Engineer: The target is gonadal protein gdl from Mirini: MEDEDGDSLECSEPQTDPSALQRKLYFLNEELQKMARDLPLKYQQRIPNELLCALAGSLVDSTVFKIVSALIDIQHVTEKQLINQRNSLLLSHREEIEEMKKKHEDPAVLYANTETLKLKHKMQLKEFDKGCILTLDEKLHDQQTFLEKAGVPGFEMTDDPAKIQVQVRLLDFIIRLSKMEMAE

The starting minibinder is: MSSEEEEEEEFRRRFKRWIQLFASDAARASRSGGGGDGAYLFFQFALFFLIQAPDWGFDDFDEEEFLEAFEQ

Computed backbone of the complex, before any changes:
């Protein structure tokens, strides 16, 4: 009739096979070492072998891949929202300039009022862009904290540019690994 | 001197950091298959910051360093 029980072996247990875990760990270590060797020397000096080995260990259960993917998606959504808001502000500025032109005033008065309006617009855009930086920094710190709490080596909340650059490289490694069949 | 000047200097450092992070993000997106959403967003932020950097007093911004990060 059927070997309808083709799932009898796999449905009996979670993936606790020590050989499979060792093969996955070896694969992750080897690929991380390859990626690190491709970096400029200054980055290689900041990413010691023991960090990569610890990272490979944290990636074995695959949960971190899903976390990183979600965090990257959130960052891109945030960036899109900020760009859309900025474009709306620029459109509003253009509309204000067009309304000013419709007033049919003395050309000298129109010019002076338009220059004042442009200065206001420049200040508004600068304040918006500062707000963008604050928002992006908040998301970066949230990512760092989330990954730290998840136990991912190499991640902590920091404003140190050198440490952030290392974290960006580690995220790139994790994303590239997530696209490989063995890491899934 | 004032707290406003300290805030402005802090934002300049943050702008520089994000410009470099955008460059790194765009390079990563290019390696994984070309101009996806991440590369487009990076390009918009890069242009927007580069155009406005002199007006915000970021005269020490190194365009060459920024573009080198993009080439990686």
């Amino acid at each position: 009739m059927e070997d309808e029980d083709g799932d009898s072996l796999e449905c009996s247990e979670p993936q606790t096979d020590p050989s499979a875990l060792q093969r996955k760990l070896y694969f992750l270590n080897e690929e991380l070492q390859k990626m690190a060797r491709d970096l400029p020397l200054k980055y290689q000096q900041r990413i010691p072998n023991e960090l990569l080995c610890a990272l490979a260990g944290s990636l074995v259960d695959s949960t971190v891949f899903k976390i990183v993917s979600a965090l990257i998606d959130i960052q891109h959504v945030t960036e899109k929202q900020l760009i859309n808001q900025r474009n709306s502000l620029l459109l509003s500025h253009r509309e204000e300039i067009e309304e000013m032109k419709k007033k049919h005033e003395d050309p000298a008065v129109l010019y002076a009022n338009t220059e004042t309006l442009k200065l206001k617009h420049k200040m508004q855009l600068k304040e918006f862009d500062k707000g963008c930086i604050l928002t992006l920094d908040e998301k970066l710190h949230d990512q760092q904290t989330f990954l730290e709490k998840a136990g991912v080596p190499g991640f902590e909340m920091t404003d140190d540019p050198a440490k952030i650059q290392v974290q960006v490289r580690l995220l790139d490694f994790i994303i590239r690994l997530s696209k490989m069949e063995m890491a899934e | 001197m004032s707290s406003e000047e300290e805030e402005e200097e802090e934002f300049r450092r943050r702008f520089k950091r994000w410009i470099q992070l955008f460059a790194s993000d765009a390079a990563r997106a290019s390696r994984s298959g070309g101009g996806g959403d991440g590369a487009y967003l990076f390009f918009q932020f890069a242009l927007f910051f580069l155009i406005q950097a002199p007006d915000w007093g970021f005269d020490d911004f190194d365009e060459e360093e920024f573009l080198e990060a993009f080439e990686q």

Analyst: All structures and binding outcomes here are computed predictions, not measurements.

Engineer: True or false: R14F, D37Y and F45L together change binding very little.

Analyst: False; predicted binding deteriorates, and no reliable pose emerges. The swaps remove binder Arg14's salt bridge to target Asp137 and shrink Phe45, which rests on target Leu82 and Ile83. Either could matter; binder Asp37 only grazes the target.

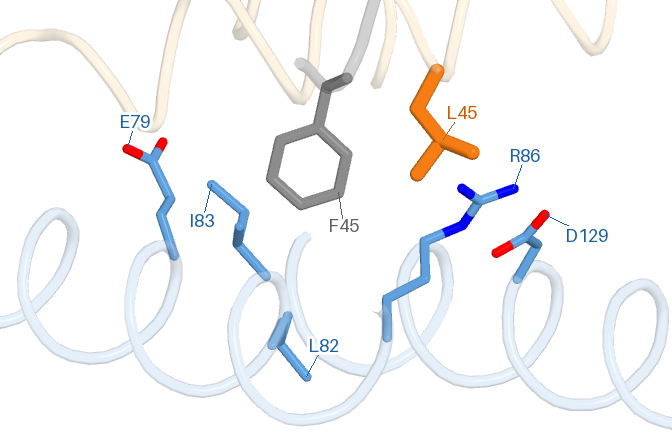
F45L near target Leu82 and Ile83, with the old side chain gray, the new orange and target residues blue. The close-ups each come from a single predicted structure, whose polar contacts are dashed; the text counts only contacts that most of the models share.

Engineer: How should the R14V, L21F, Q44M variant rank against the running best, still the starting design?

Analyst: Below it, with no dependable predicted pose. Valine cannot pair with target Asp137, and phenylalanine adds bulk where binder Leu21 meets target Ile164. Binder Gln44 has little contact to lose.

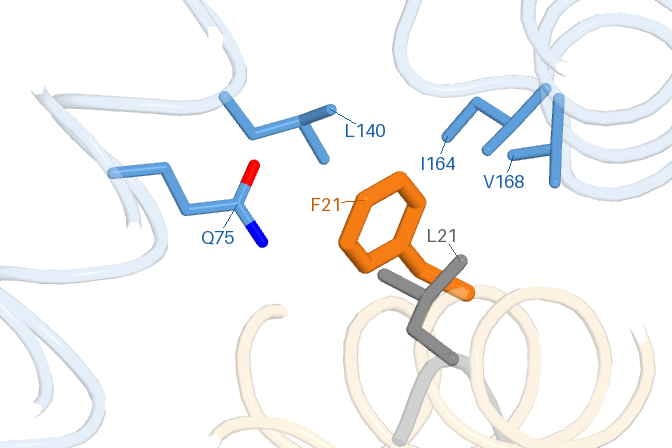
L21F near target Leu140, Ile164 and Val168.

Engineer: Do F11M, R14M and R17E make a better binder?

Analyst: No, a worse one by prediction, its placement uncertain. Both arginines pairing with target Asp137 disappear, as does the binder ring against target Lys130 and Leu134. Losing both positive partners may be costly.

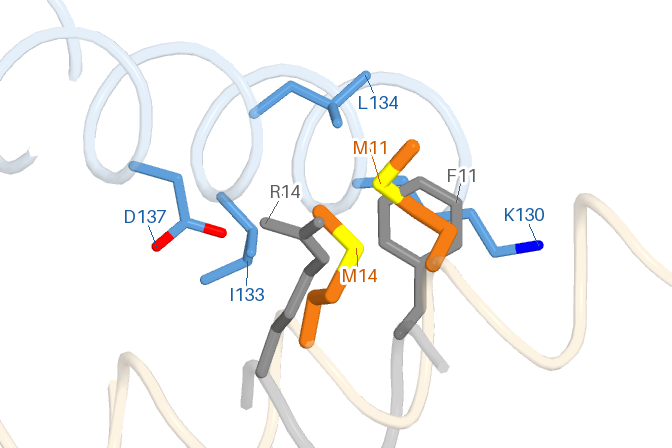
F11M and R14M laid onto the earlier pose, near target Lys130, Ile133, Leu134 and Asp137.

Engineer: True or false: R17E, L21R and F22W change binding very little.

Analyst: True, as predicted, so the running best stays. Binder Glu17 loses the bridge to target Asp137, Arg21 lies against target Val168, and Trp22 adds a hydrogen bond to target Glu79. Gains may offset losses, with binder Arg14 still available to Asp137.

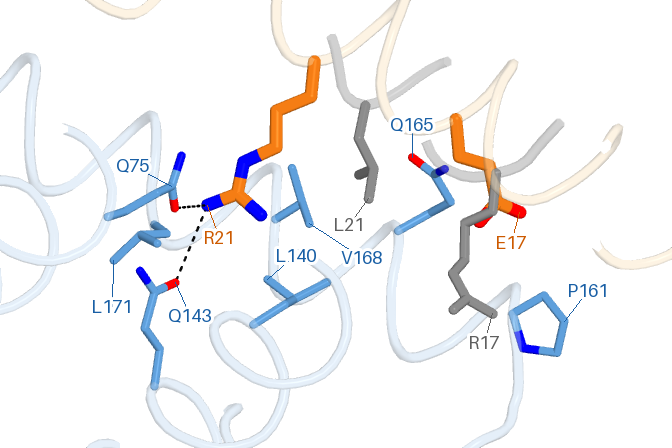
L21R and R17E near target Gln165 and Val168.

Engineer: Where does W18R with F48Y rank?

Analyst: Below the running best, without a trustworthy predicted pose. Binder Trp18 covers target Ile133, Leu136 and Leu140, a greasy patch that may disfavor a charge. Binder Phe48, against target Arg86 and Asp129, also gains a hydroxyl, so blame is unclear.

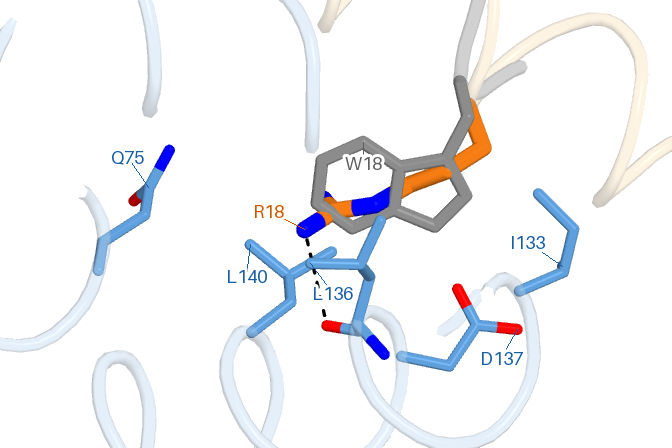
W18R near target Ile133, Leu136, Asp137 and Leu140.

Engineer: Do R14Y and F48Q improve the binder?

Analyst: No, it is predicted to worsen and finds no convincing placement. Binder position 14 again loses its charge beside target Asp137, while glutamine replaces the ring lying on target Arg86.

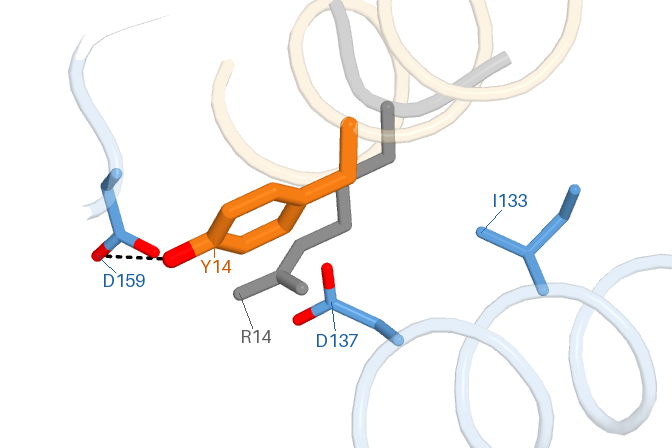
R14Y near target Ile133, Asp137 and Asp159.

Engineer: True or false: F22Y, L50A and D55N change binding very little.

Analyst: False; predicted binding improves, making this the running best. Binder residue 22 trades packing on target Leu136 for a hydrogen bond to target Glu79, which suits tyrosine's hydroxyl. Binder Asn55 gives up a bridge to target Lys122, and position 50 has no lasting contact. The hydrogen bond plausibly helps, but isn't tested alone.

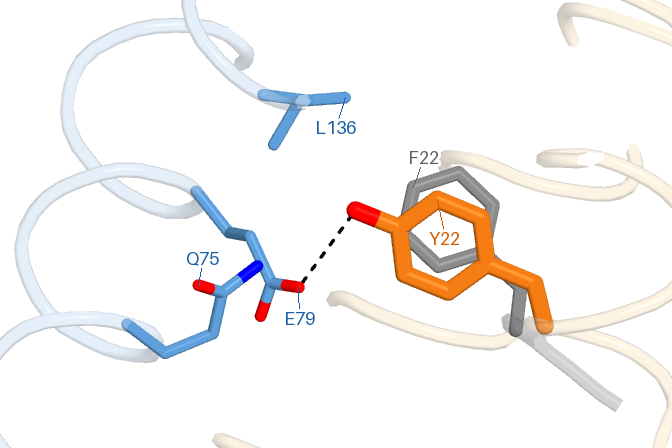
F22Y near target Gln75, Glu79 and Leu136.

Engineer: How should F48I with W56Y rank against that?

Analyst: Above it in the predictions, so both carry forward. Binder Ile48 keeps the contact with target Arg86 and exchanges Asp129 for hydrophobic Ile83. Binder Tyr56 stays on target Lys126 and adds a hydrogen bond to Asp129. Each side chain may now have a better-matched partner.

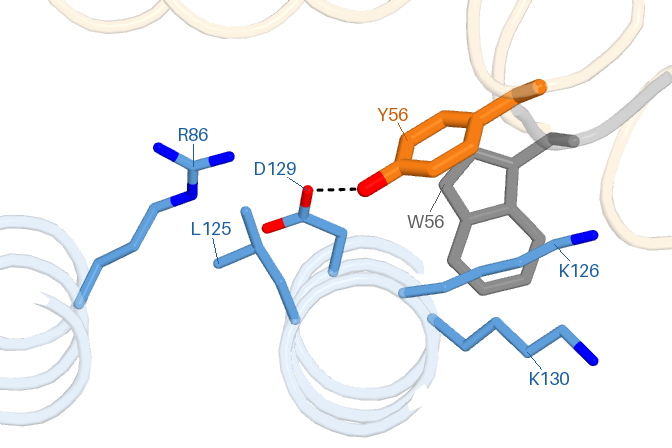
W56Y near target Lys126, Asp129 and Lys130.

Engineer: Do F11L, L21Q and R28I make a better binder?

Analyst: No, a far worse one, as modelled. Binder Phe11 spans target Lys126, Lys130 and Ile133; leucine reaches only Lys130. Gln21 leaves target Ile164 for Val168, and Ile28 cannot keep arginine's bridge to target Asp172. These losses may add up.

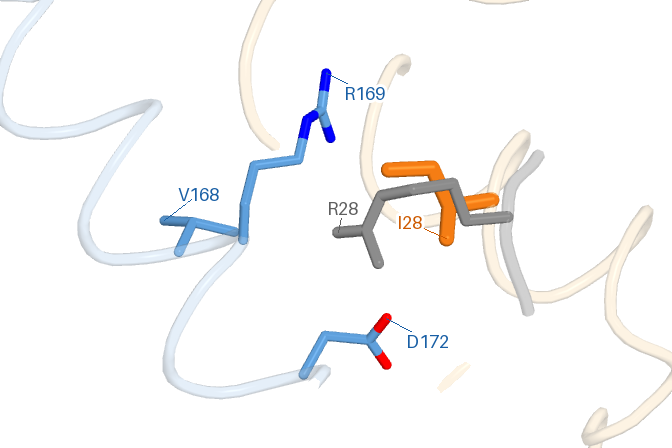
R28I near target Val168, Arg169 and Asp172.

Engineer: True or false: W18L, F45W and Q52D change binding very little.

Analyst: False; predicted binding deteriorates sharply, leaving no credible pose. Binder position 18 loses its hydrogen bond to target Asp137. Tryptophan may crowd Phe45's seat against target Leu82, Ile83 and Cys132, and binder Asp52 brings negative charge near target Asp129.

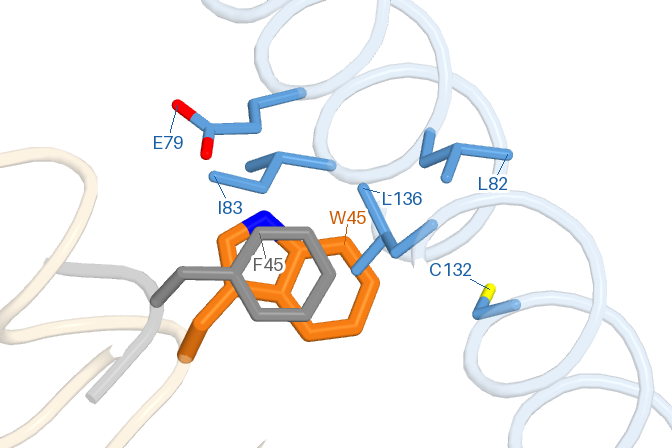
F45W near target Leu82, Ile83 and Cys132.

Engineer: Where do F15Q, R17M and F42T rank together?

Analyst: Far below the running best, by prediction. Binder Gln15 still touches target Ile133, but Met17 loses the bridge to target Asp137 and a hydrogen bond to Asp159's backbone. Binder Thr42 gains a hydrogen bond to target Glu79 while leaving Lys80 and Ile83. Lost hydrophobic cover may contribute, since losing Arg17 is tolerable in the earlier R17E variant.

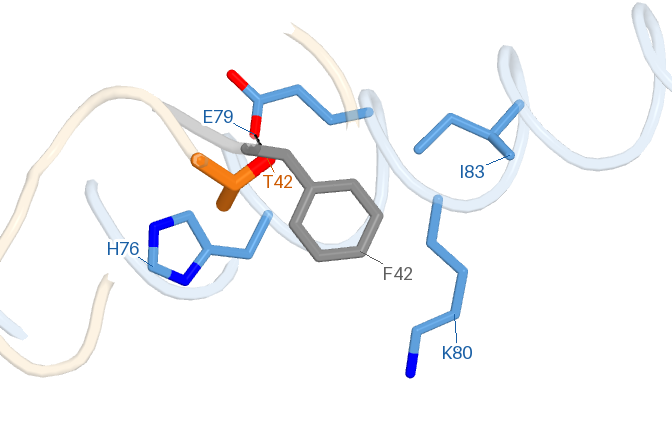
F42T near target His76, Glu79, Lys80 and Ile83.

Engineer: Do F11M and F42W improve binding?

Analyst: No, it is predicted to be much worse. Binder Met11 trades target Lys126 for Leu134. Trp42 loses all of phenylalanine's steady contacts with target Glu79, Lys80 and Ile83, perhaps because the larger ring doesn't fit.

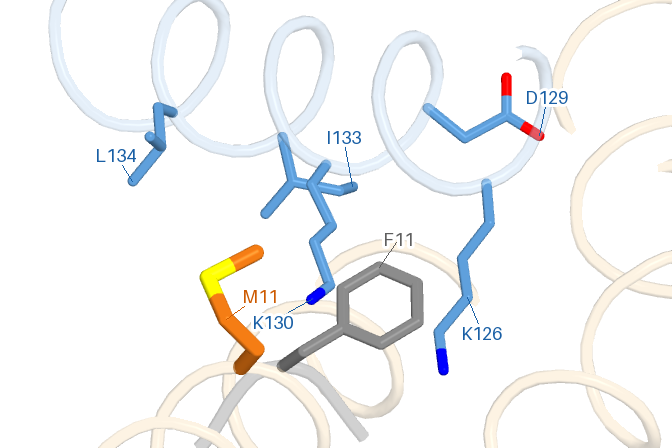
F11M near target Lys126, Lys130, Ile133 and Leu134.

Engineer: True or false: W18H, G38K and A39V change binding very little.

Analyst: False; predicted binding falls steeply, with the pose unresolved. Histidine offers less surface to target Leu136 and Leu140. The other swaps enlarge small residues in the binder's third helix, where Ala39's backbone hydrogen-bonds to target His76, so crowding is also possible.

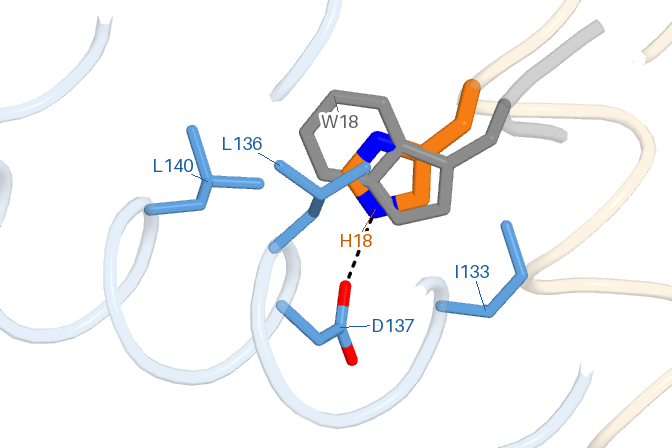
W18H near target Ile133, Leu136, Asp137 and Leu140.

Engineer: How should Q20L, Q52Y and Y56F rank?

Analyst: Far below the running best, in a shifted predicted pose. Binder Phe56 keeps target Lys126 but, lacking the hydroxyl, loses the hydrogen bond to Asp129, a possible cause. Binder positions 20 and 52 go from faint contact to nothing steady.

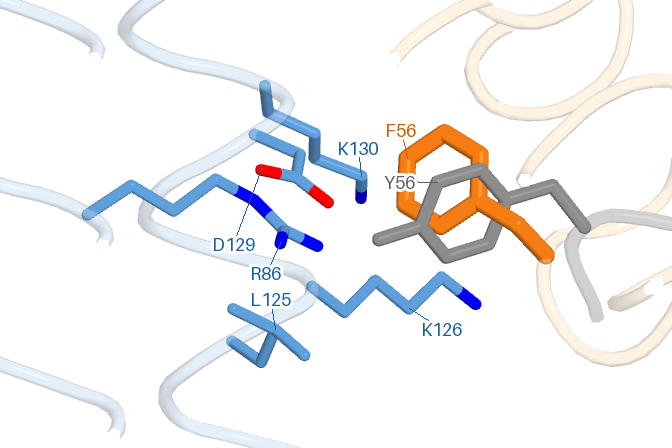
Y56F near target Lys126, Asp129 and Lys130.

Engineer: Do F15L and F42L make a better binder?

Analyst: No, a worse one in the predictions. Binder Leu15 retains target Ile133, but Leu42 merely brushes target Glu79 and loses Lys80 and Ile83. Like the threonine and tryptophan variants, this suggests phenylalanine suits position 42 in this pose.

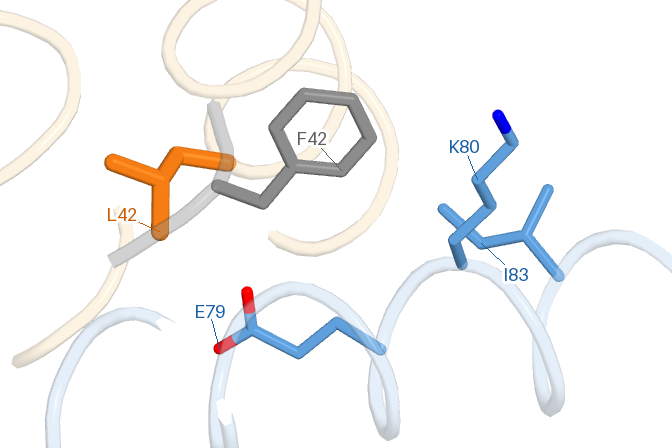
F42L near target Glu79, Lys80 and Ile83.

Engineer: True or false: R14K, Q52Y and Y56F change binding very little.

Analyst: False; predicted binding deteriorates greatly, and no pose is reliable. Binder Lys14 keeps a positive charge for target Asp137. The other swaps repeat a pair from an earlier poor variant, casting suspicion on changes around target Asp129.

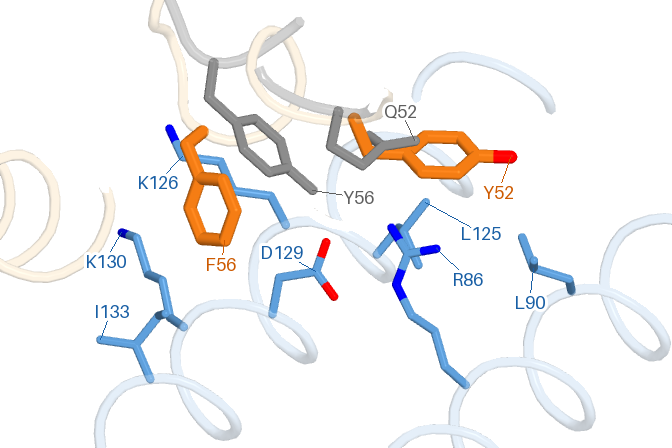
Y56F and Q52Y near target Arg86, Lys126 and Asp129.

Engineer: Where does the R14K, W18Q, S32R variant rank?

Analyst: Above the running best in predicted binding, and it takes over. Binder Lys14 preserves the bridge to target Asp137. Gln18 keeps target Ile133 and Leu136 but releases Asp137 and Leu140; the pose shifts, and binder Arg17 and Leu21 cover Leu140 instead. Binder Arg32 makes no stable contact. Repacking may help, but the contacts don't explain why this variant gains when the others replacing Trp18 lose.

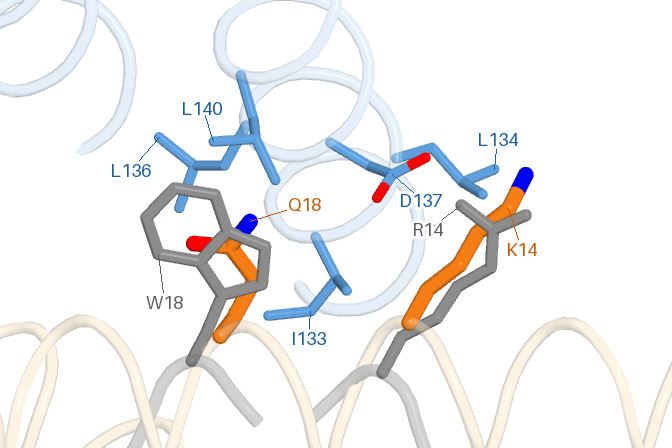
W18Q and R14K near target Ile133, Leu136, Asp137 and Leu140.

Engineer: Which design is best overall?

Analyst: That one, predicted to be far better than the start, with a confidently modelled interface. It carries R14K, W18Q, F22Y, S32R, F48I, L50A, D55N and W56Y: MSSEEEEEEEFRRKFKRQIQLYASDAARASRRGGGGDGAYLFFQFALIFAIQAPNYGFDDFDEEEFLEAFEQ

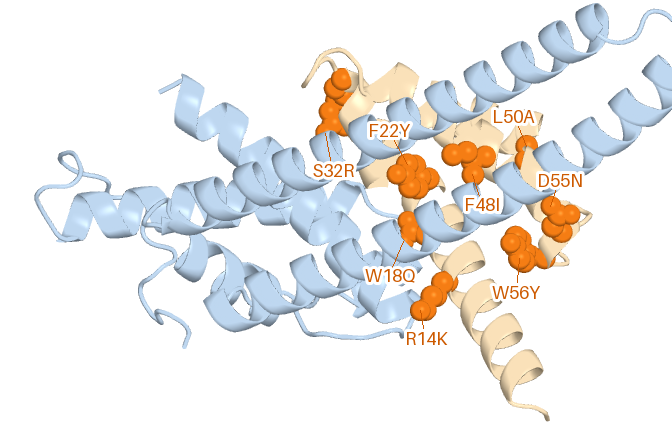
The final complex, target pale blue and binder pale orange, with side chains differing from the start as orange spheres.

Engineer: What does this target want from a binder?

Analyst: The predictions favor hydrophobic cover with polar partners for the target's acids. Binder Phe11, Phe15 and Phe49 gather on target Ile133, Leu21 covers Leu140, and Leu41, Phe45 and Ile48 line the stretch from Glu79 to Arg86. Positive side chains at binder positions 14 and 17 pair with target Asp137, and Tyr22 donates a hydrogen bond to Glu79. Target Asp129 seems to want a donor too: binder Tyr56 earlier, Gln52 in the final pose. Binder position 18 accepts tryptophan or, alongside R14K and S32R, glutamine.

The predictions disfavor variants that remove the charge at binder position 14, replace Phe11, Phe15, Phe42 or Phe45, or combine Q52Y with Y56F, although Phe42 leaves the interface in the final pose. Every swap comes with others, so these single-position preferences remain inferences.